# Designing an antibody Fv against an actinomycete N-acetyltransferase

The target is an N-acetyltransferase from Actinomycetes.

Target sequence: MTDDNRTNDPAANGDRDRDENETPVRDDNRAIPGDREIEVRDELENNRFALVVDEEYAGFAYYEKFTGMRDFTHTEIEGAFEGQGLSKILIKEALDQAIIAGDEIVATCPAVRRFIRKNPEYRDRVRVNE

Starting Fv, numbered sequentially along each chain: VH: QVQLVQSGAEVKKPGSSVKVSCKASGYTFSRYGLHWVRQAPGQGLEWIGWIISGLGFIEYNEKFKGKATITADESTNTAYMELSSLRSEDTAVYYCARSEDSPGIDYWGQGTLVTVSS VL: DIQMTQSPSTLSASVGDRVTITCRSSQSVTLFLGVNLLEWYQQKPGKAPKLLIYKASNLQSGVPARFSGSGSGTEFTLTISSLQPDDFATYYCFQTYSRSFTFGQGTKVEVK

Here is the predicted structure of the unmutated complex.
């Protein structure tokens, strides 16, 4: 269960449900604050990490795999899931899983480069960008 | 089936150079790392370097920078390692070897003996 | 370069003995996420080396369960729980943490 937000502070858009005013319309995503099931899967056969929120695909981080190395080429978040801090979760988890697998990172994707600039602990596993 | 077939033994004079070839088959050559490792008679293993040709990445052990040159030809699935300025302590068996997903080396060529003597 | 030092250099043992080989690195080979980029290889005379252990503790497919690896940071151990005749060989540790990979100098396990 529970997405533990230990990787960032998400209070993810749901912490305030309530608001005031209203707008139950923003509940169309059906995310329950603090209880959303967030998973990042390595889909090797499709050369991508998939971000899955409550069993629905919410984004992807694509890569090309070489011995001991993954080149992250493109990152996308589906429109219904934009603006919720999910790109950071996807990228962090993708990099962590790649590094745990023993891979170095090539960061062709600009979003991945930006993440690494803000999180310098990853720099020792990053090769020079193209 | 993965195969790495190396060129034959060489006898060289000090000061010359040698180029050893390693022809690979049974896998996608450009995606996997190909290593060169040597072993002098009665001695331990020394990692020389590796190449991942699809990325154009080549790395050398610091001891061999300026001494070894690793190249690959993707059209023939062949890697090469050239040693320059040979000395008697370069006498060794030279292996090419492949790693798959991690740098761990799982397939080895048959070895090429290079003997350097005056 | 990261220097890898094995001890002992030579070890005499009998079939059935528990054998322990240590590998020390000049700096940590453990990533910030806890992954140990250290491998163990076995080599018999006249043959190419064979991978036994990767990521310090993972047994390569086809390697007997009597082999195990442990450690982190700068100190690692290969253990053979009950030495068999096939295990008399030279063992090497190998780090892939830096971009300049290095072997240890080797530990020869020979019959007592």
């Amino acid at each position: 269960m529970t997405d533990d937000n230990r990787t960032n502070d998400p209070a993810a858009n749901g912490d305030r449900d309530r608001d005031e005013n209203e707008t139950p319309v923003r509940d169309d995503n059906r995310a329950i604050p603090g209880d959303r099931e967030i998973e990042v899967r390595d889909e090797l056969e499709n050369n991508r990490f998939a971000l899955v929120v409550d069993e629905e695909y919410a984004g992807f981080a694509y890569y090309e795999k070489f011995t001991g190395m993954r080149d992250f080429t493109h990152t996308e978040i589906e429109g219904a899931f934009e603006g919720q801090g999910l790109s950071k979760i996807l990228i962090k988890e993708a990099l962590d899983q790649a590094i745990i697998a023993g891979d170095e990172i090539v960061a062709t994707c600009p979003a991945v480069r930006r993440f690494i600039r803000k999180n310098p602990e990853y720099r020792d596993r990053v090769r020079v960008n193209e | 089936q993965v195969q790495l077939v190396q060129s034959g033994a060489e006898v060289k004079k000090p000061g010359s150079s040698v180029k050893v070839s390693c022809k690979a088959s049974g896998y996608t050559f450009s995606r996997y790392g190909l290593h060169w490792v040597r072993q002098a008679p009665g001695q331990g293993l020394e990692w020389i370097g590796w190449i991942i040709s699809g990325l154009g990445f080549i790395e050398y052990n610091e001891k061999f920078k300026g001494k070894a040159t690793i190249t690959a030809d993707e059209s023939t699935n062949t890697a090469y390692m050239e040693l320059s300025s040979l000395r008697s302590e370069d006498t060794a068996v030279y292996y090419c070897a492949r790693s798959e997903d991690s740098p761990g080396i799982d397939y080895w060529g048959q070895g090429t003996l290079v003997t350097v003597s005056s | 370069d990261i220097q890898m030092t094995q001890s002992p250099s030579t070890l005499s043992a009998s079939v059935g003995d528990r054998v322990t080989i240590t590998c020390r690195s000049s700096q940590s080979v453990t990533l910030f996420l806890g992954v140990n980029l250290l491998e163990w290889y076995q080599q018999k005379p006249g043959k190419a080396p064979k991978l036994l252990i990767y990521k310090a503790s993972n047994l390569q497919s086809g390697v007997p369960a009597r082999f195990s690896g442990s450690g982190s940071g700068t100190e690692f151990t290969l253990t053979i729980s009950s030495l068999q005749p096939d295990d008399f060989a030279t063992y090497y540790c190998f780090q892939t943490y830096s971009r300049s990979f290095t072997f240890g100098q080797g530990t020869k396990v020979e019959v007592k």

Every structure and every effect on binding here is a computational prediction, not a measurement.

## CDR-H2, CDR-L1 and neighboring loops

What happens when we change VH phenylalanine 57 to tryptophan? The candidate ranks about level with the starting design, which we keep. Phe57, in CDR-H2, rests against target Met69, Val106 and Arg127. The larger ring keeps Met69 and Arg127 but gives up Val106, and VH Glu59 stops packing against Arg127. Extra ring area seems to buy nothing.

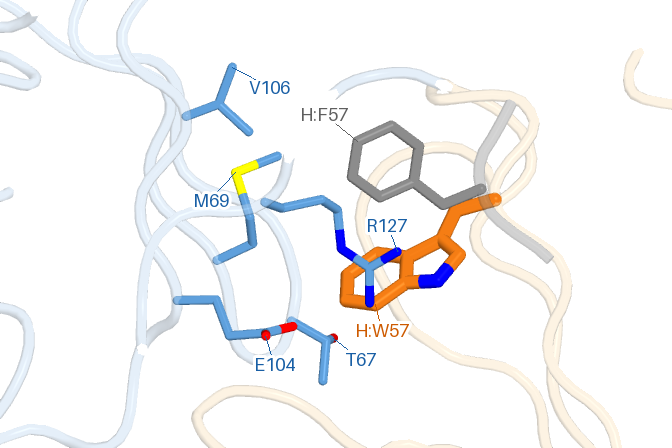
VH phenylalanine 57 to tryptophan, with the old side chain gray, the new one orange, and target residues including Met69, Val106 and Arg127 blue. In every panel, a dashed line is a polar contact in that particular model; the text follows the consensus of the predictions, so the two can differ.

How about VL valine 35 to leucine, in CDR-L1? The modelled interaction gets weaker. Valine sits against Ile100 on a target helix, whereas leucine only grazes the stretch from Ile99 to Gly102. Both are hydrophobic, so shape probably makes the difference.

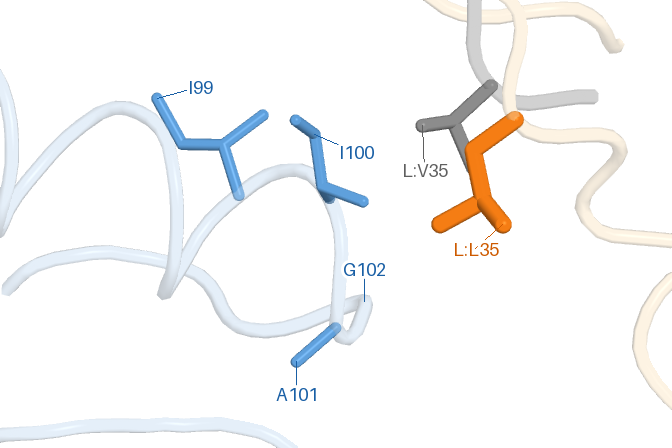
VL valine 35 to leucine, beside target Ile99, Ile100, Ala101 and Gly102.

Suppose we combine VH glycine 33 to glutamate with VH phenylalanine 57 to tyrosine? The predicted loss is large. Beforehand, the backbone of Gly33 in CDR-H1 hydrogen-bonds to target Thr67, and Phe57 lies against target Met69, Val106 and Arg127. The candidate cannot be placed reliably on the target, so we have no new contacts to read, and the pair alone cannot tell us which mutation is responsible.

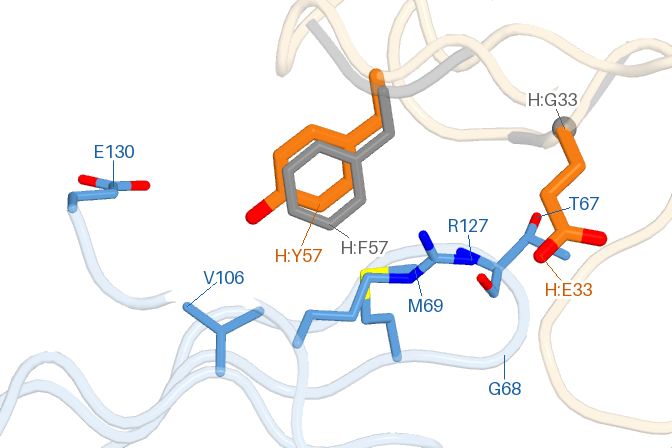
VH glycine 33 to glutamate and phenylalanine 57 to tyrosine, overlaid on the earlier pose near target Thr67, Met69 and Arg127.

What do you expect from VH proline 103 to valine together with VL leucine 33 to isoleucine? This candidate ranks lower. In CDR-H3, valine skims target Thr67 and Gly68 just as proline does. In CDR-L1, isoleucine keeps target Asp96 and Ile100 but loses Ile99, and VL Phe32 loses it too. Looser packing on that helix is a plausible cause, though neither mutation is tested alone.

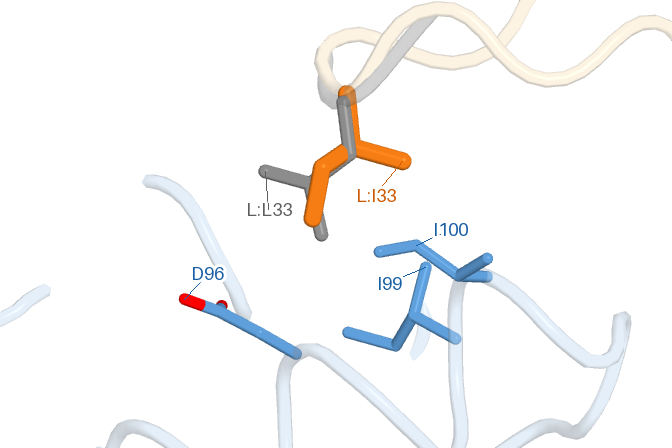
VL leucine 33 to isoleucine, with target Asp96, Ile99 and Ile100.

Does a single hydroxyl matter, as in VL phenylalanine 32 to tyrosine? Predicted binding is essentially unchanged, and phenylalanine stays. Its ring touches target Ile99, Glu121 and Tyr122, while tyrosine finds no consistent contact. VH Phe57 picks up target Asn129, but the contacts do not clearly explain the even result.

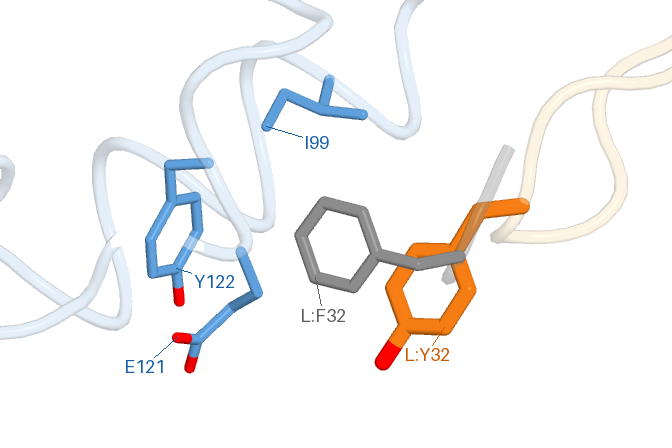
VL phenylalanine 32 to tyrosine, near target Ile99, Glu121 and Tyr122.

## The VH loops around target Thr67

What if we change only VH glycine 33 to isoleucine? This is computed to be strongly unfavorable. Where glycine offers a backbone hydrogen bond to target Thr67, isoleucine leaves no dependable binding pose. Candidates with a charged and a hydrophobic residue here now share that fate, suggesting that this backbone approaches too closely to leave room for a bulky side chain.

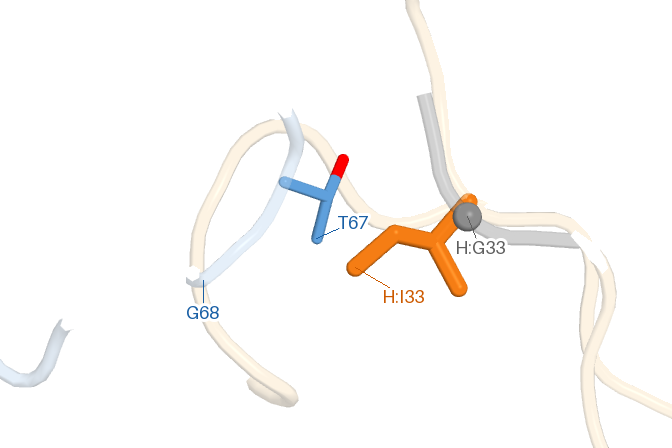
VH glycine 33 to isoleucine, overlaid on the earlier pose beside target Thr67 and Gly68.

How does CDR-H3 respond to VH serine 99 to glutamate plus VH serine 102 to isoleucine? By the model, binding becomes far less likely. Position 99 loses its backbone hydrogen bond to target Thr67, and position 102 its faint touch on that loop. Thr67 also loses its bonds to VH Gly33 and Glu100, while VH Trp50 shifts from it to target Met69. Together, the larger side chains appear to disturb the whole cradle around Thr67.

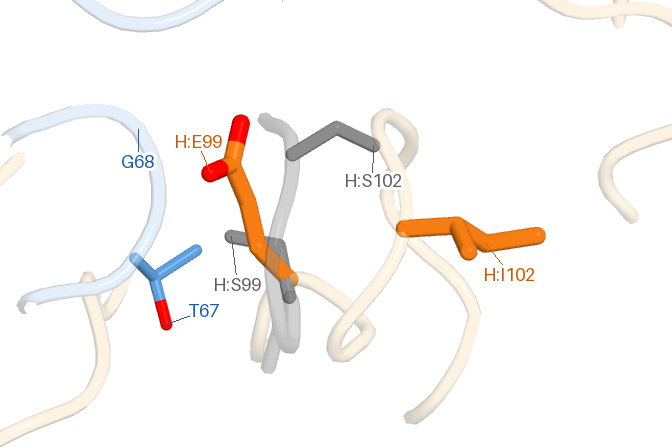
VH serine 99 to glutamate and serine 102 to isoleucine, with target Thr67 and Gly68.

And next door, VH glutamate 100 to tyrosine? The ranking hardly moves, so the starting design remains the best design so far. Either residue bonds to target Thr67 through its backbone, which may be why such different side chains are interchangeable.

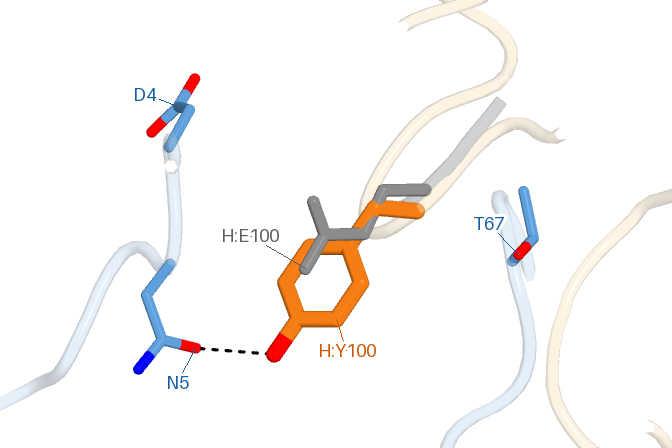
VH glutamate 100 to tyrosine, with target Asp4, Asn5 and Thr67.

## CDR-L1, CDR-H1 and the far end of CDR-H3

What follows from VL leucine 31 to asparagine? We get a predicted gain, and this becomes the best design so far. Like leucine, asparagine lies against target Arg125. Around it, VL Phe32 now reaches Arg125, VL Tyr97 hydrogen-bonds to target Asp124, and VH Trp50 meets target Met69. A small polar residue may let its neighbors settle, apparently outweighing the loss of VL Arg99's salt bridge to target Glu104 and VH Glu59's packing against target Arg127.

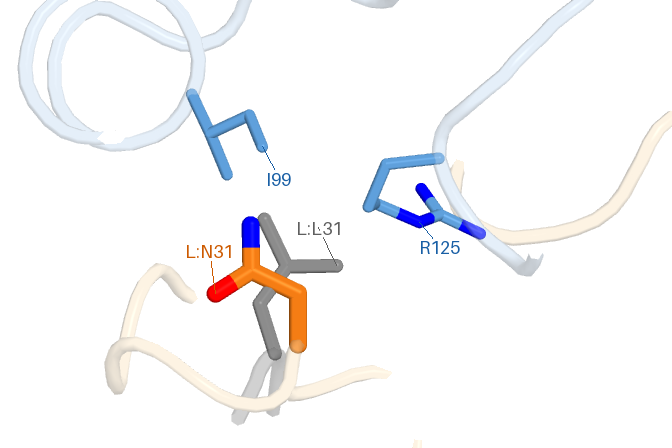
VL leucine 31 to asparagine, near target Ile99 and Arg125.

With VL Asn31 carried forward, what does VH isoleucine 105 to leucine do? It weakens the modelled interaction. Neither residue holds a contact with the target, yet target Thr67 loses VH Trp50 and its bonds to the VH Ser99 and Glu100 backbones. New contacts from VH Arg31 and Tyr32 do not seem to compensate. Ile105 may support CDR-H3 from behind.

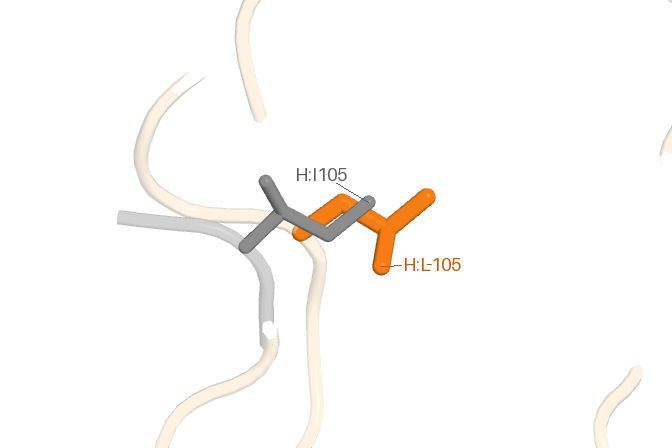
VH isoleucine 105 to leucine, with no target residue near enough to draw.

Where would you place VH tyrosine 32 to asparagine, in CDR-H1? It ranks higher and joins the best design so far. Both residues merely brush target Thr67, and the only other change is that VH Trp50 leaves target Met69. The contacts do not account for this gain.

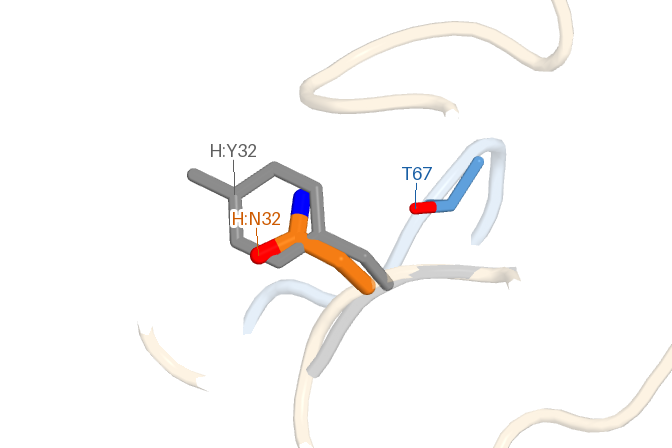
VH tyrosine 32 to asparagine, beside target Thr67.

What about VH proline 103 to arginine along with VL phenylalanine 32 to tyrosine? The pair is computed to be unfavorable. Proline by now rests on target Gly68. Arginine keeps that contact, hydrogen-bonds to the Gly68 backbone and forms a salt bridge with target Glu104, but it also brings positive charge near target Arg127. Tyrosine keeps target Ile99, Tyr122 and Arg125 while losing Glu121. Repulsion, a less rigid loop or the lost packing could each offset the new bonds.

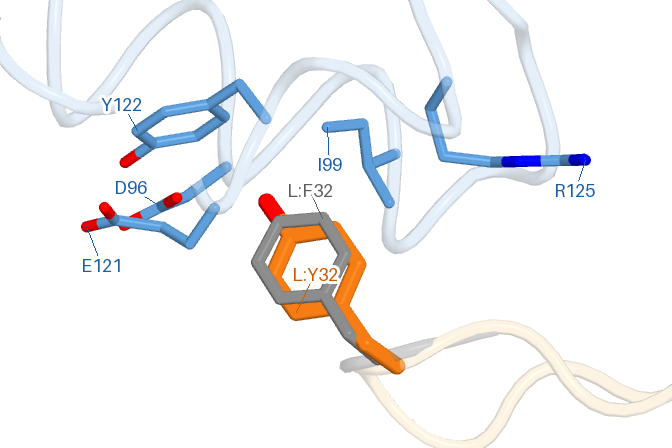
VL phenylalanine 32 to tyrosine, among target Ile99, Glu121, Tyr122 and Arg125.

How does VH isoleucine 105 to leucine fare now that VH Asn32 is present? Again there is a predicted loss. Position 105 stays away from the target, but target Thr67 loses VH Trp50 and its bonds to VH Gly33 and Ser99. It gains a bond to Asn32, and VH Trp50 and Leu55 meet target Met69. Seeing the cradle disturbed in both backgrounds supports an indirect role for Ile105.

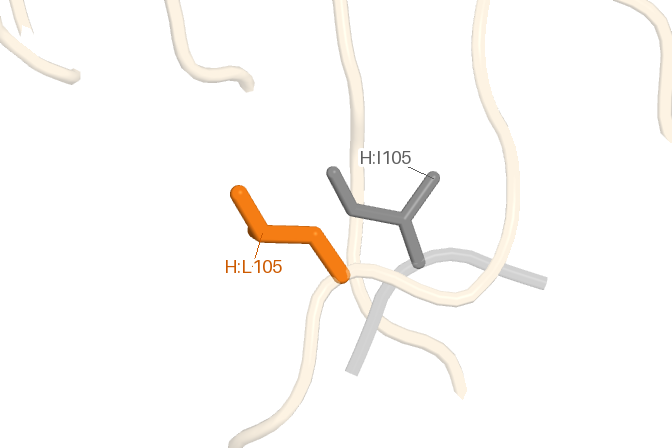
VH isoleucine 105 to leucine, too far from the target for any of its residues to appear.

## VL Leu33 and the target helix

What happens if we shorten VL leucine 33 to valine? The candidate ranks below the best design so far. Leucine spans target Asp96, Ile99 and Ile100, while valine reaches only the isoleucines. VL Asn31 also loses a hydrogen bond that it has by now formed with the backbone of target Ile99.

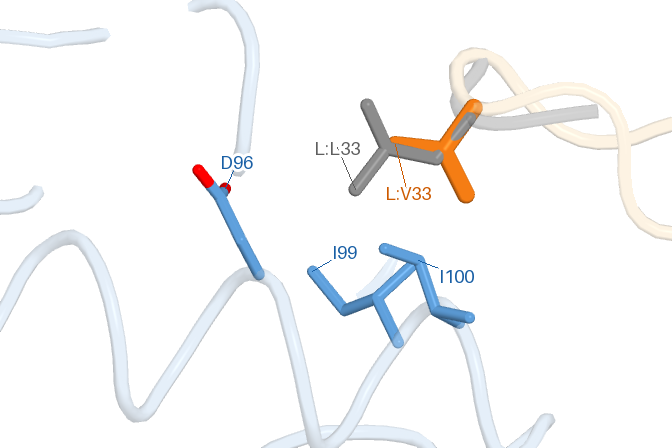
VL leucine 33 to valine, facing target Asp96, Ile99 and Ile100.

And VL leucine 33 to alanine? The model finds this less likely to bind as well. Alanine also keeps target Ile99 and Ile100 and misses Asp96, and VL Phe32 loses target Glu121. Length probably matters, and the earlier isoleucine candidate hints that branching does too, although it carries another mutation.

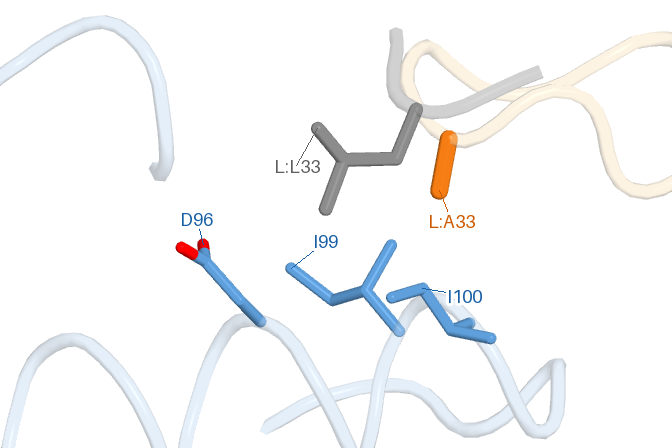
VL leucine 33 to alanine, facing target Asp96, Ile99 and Ile100.

## VH position 57 and the loop around target Arg127

What comes of VH phenylalanine 57 to tyrosine with VH glycine 104 to alanine? The modelled interaction gets stronger, and both mutations are carried forward. Tyrosine keeps target Met69 and Arg127 and adds Val128, while position 104 in CDR-H3 has no lasting target contact either way. VH Asp101 gains a salt bridge to target Lys65, and the VL Tyr97 backbone bonds to Arg127, although VH Glu59 loses its salt bridge to that arginine. Tyrosine may extend the packing and alanine may stiffen its loop, but we cannot divide the credit. The result also points to VH Glu33 as the likelier culprit in the earlier Tyr57 candidate.

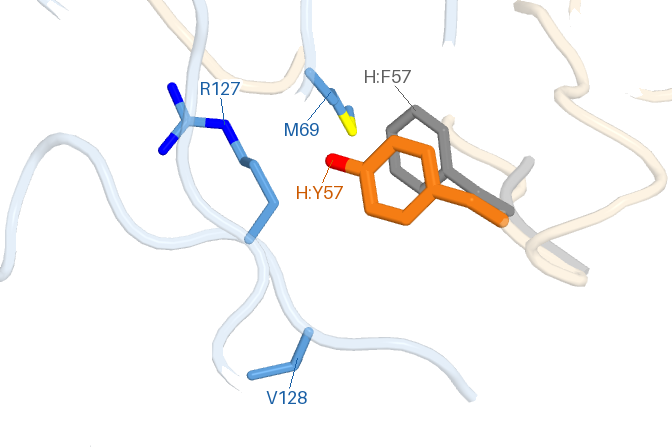
VH phenylalanine 57 to tyrosine, with target Met69, Arg127 and Val128.

What if we change VH tyrosine 57 to methionine and VL phenylalanine 32 to alanine? The outcome is a predicted loss. Methionine retains target Met69 and Arg127 but not Val128, and alanine gives up target Ile99, Glu121, Tyr122 and Arg125. Arg127 regains its salt bridge with VH Glu59 but loses its bond to VL Tyr97, and VH Asp101 nears the like-charged target Asp103. Removing either ring could be responsible.

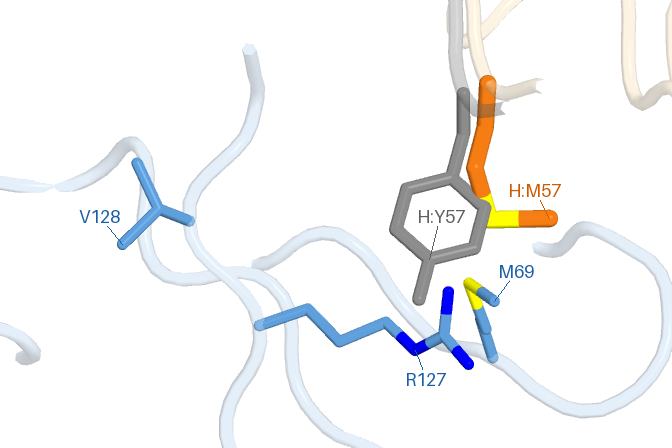
VH tyrosine 57 to methionine, with target Met69, Arg127 and Val128.

## The whole interface

The best design overall carries VL leucine 31 to asparagine and, in VH, tyrosine 32 to asparagine, phenylalanine 57 to tyrosine and glycine 104 to alanine. It ranks far above the start, with a confidently predicted interface.

Final sequence: VH: QVQLVQSGAEVKKPGSSVKVSCKASGYTFSRNGLHWVRQAPGQGLEWIGWIISGLGYIEYNEKFKGKATITADESTNTAYMELSSLRSEDTAVYYCARSEDSPAIDYWGQGTLVTVSS VL: DIQMTQSPSTLSASVGDRVTITCRSSQSVTNFLGVNLLEWYQQKPGKAPKLLIYKASNLQSGVPARFSGSGSGTEFTLTISSLQPDDFATYYCFQTYSRSFTFGQGTKVEVK

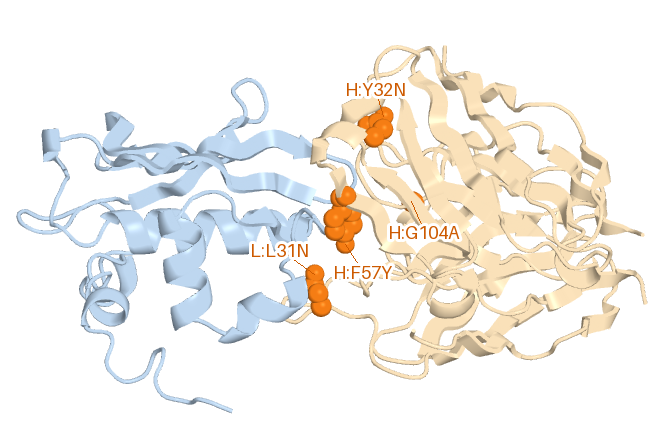
The final complex, with the target pale blue, the binder pale orange and side chains that differ from the start as orange spheres.

So what does this target want? The predictions favor a close cradle around its Thr67, built from the backbones of VH Arg31, Gly33, Ser99 and Glu100 and the ring of VH Trp50. Alongside, VH Arg31 and Asp101 pair with the opposite charges of target Glu64 and Lys65, hydrophobic VH Ile52 and Leu55 cover target Phe66, and an aromatic residue at VH 57 spans target Met69 and Arg127.

On the target's helices, the predictions favor a small polar asparagine at VL 31, a ring at VL 32, leucine at VL 33 and compact valine at VL 35, gathered around target Ile99 and Ile100. VL Tyr97 and Arg99 hold the stretch from target Asp124 to Arg127.

They argue against bulk at VH 33, enlarging VH 99 and 102 together, shortening VL 33, and leucine at VL 35 or VH 105. Even a conservative mutation away from the target can carry a predicted cost when the bonds around Thr67 shift.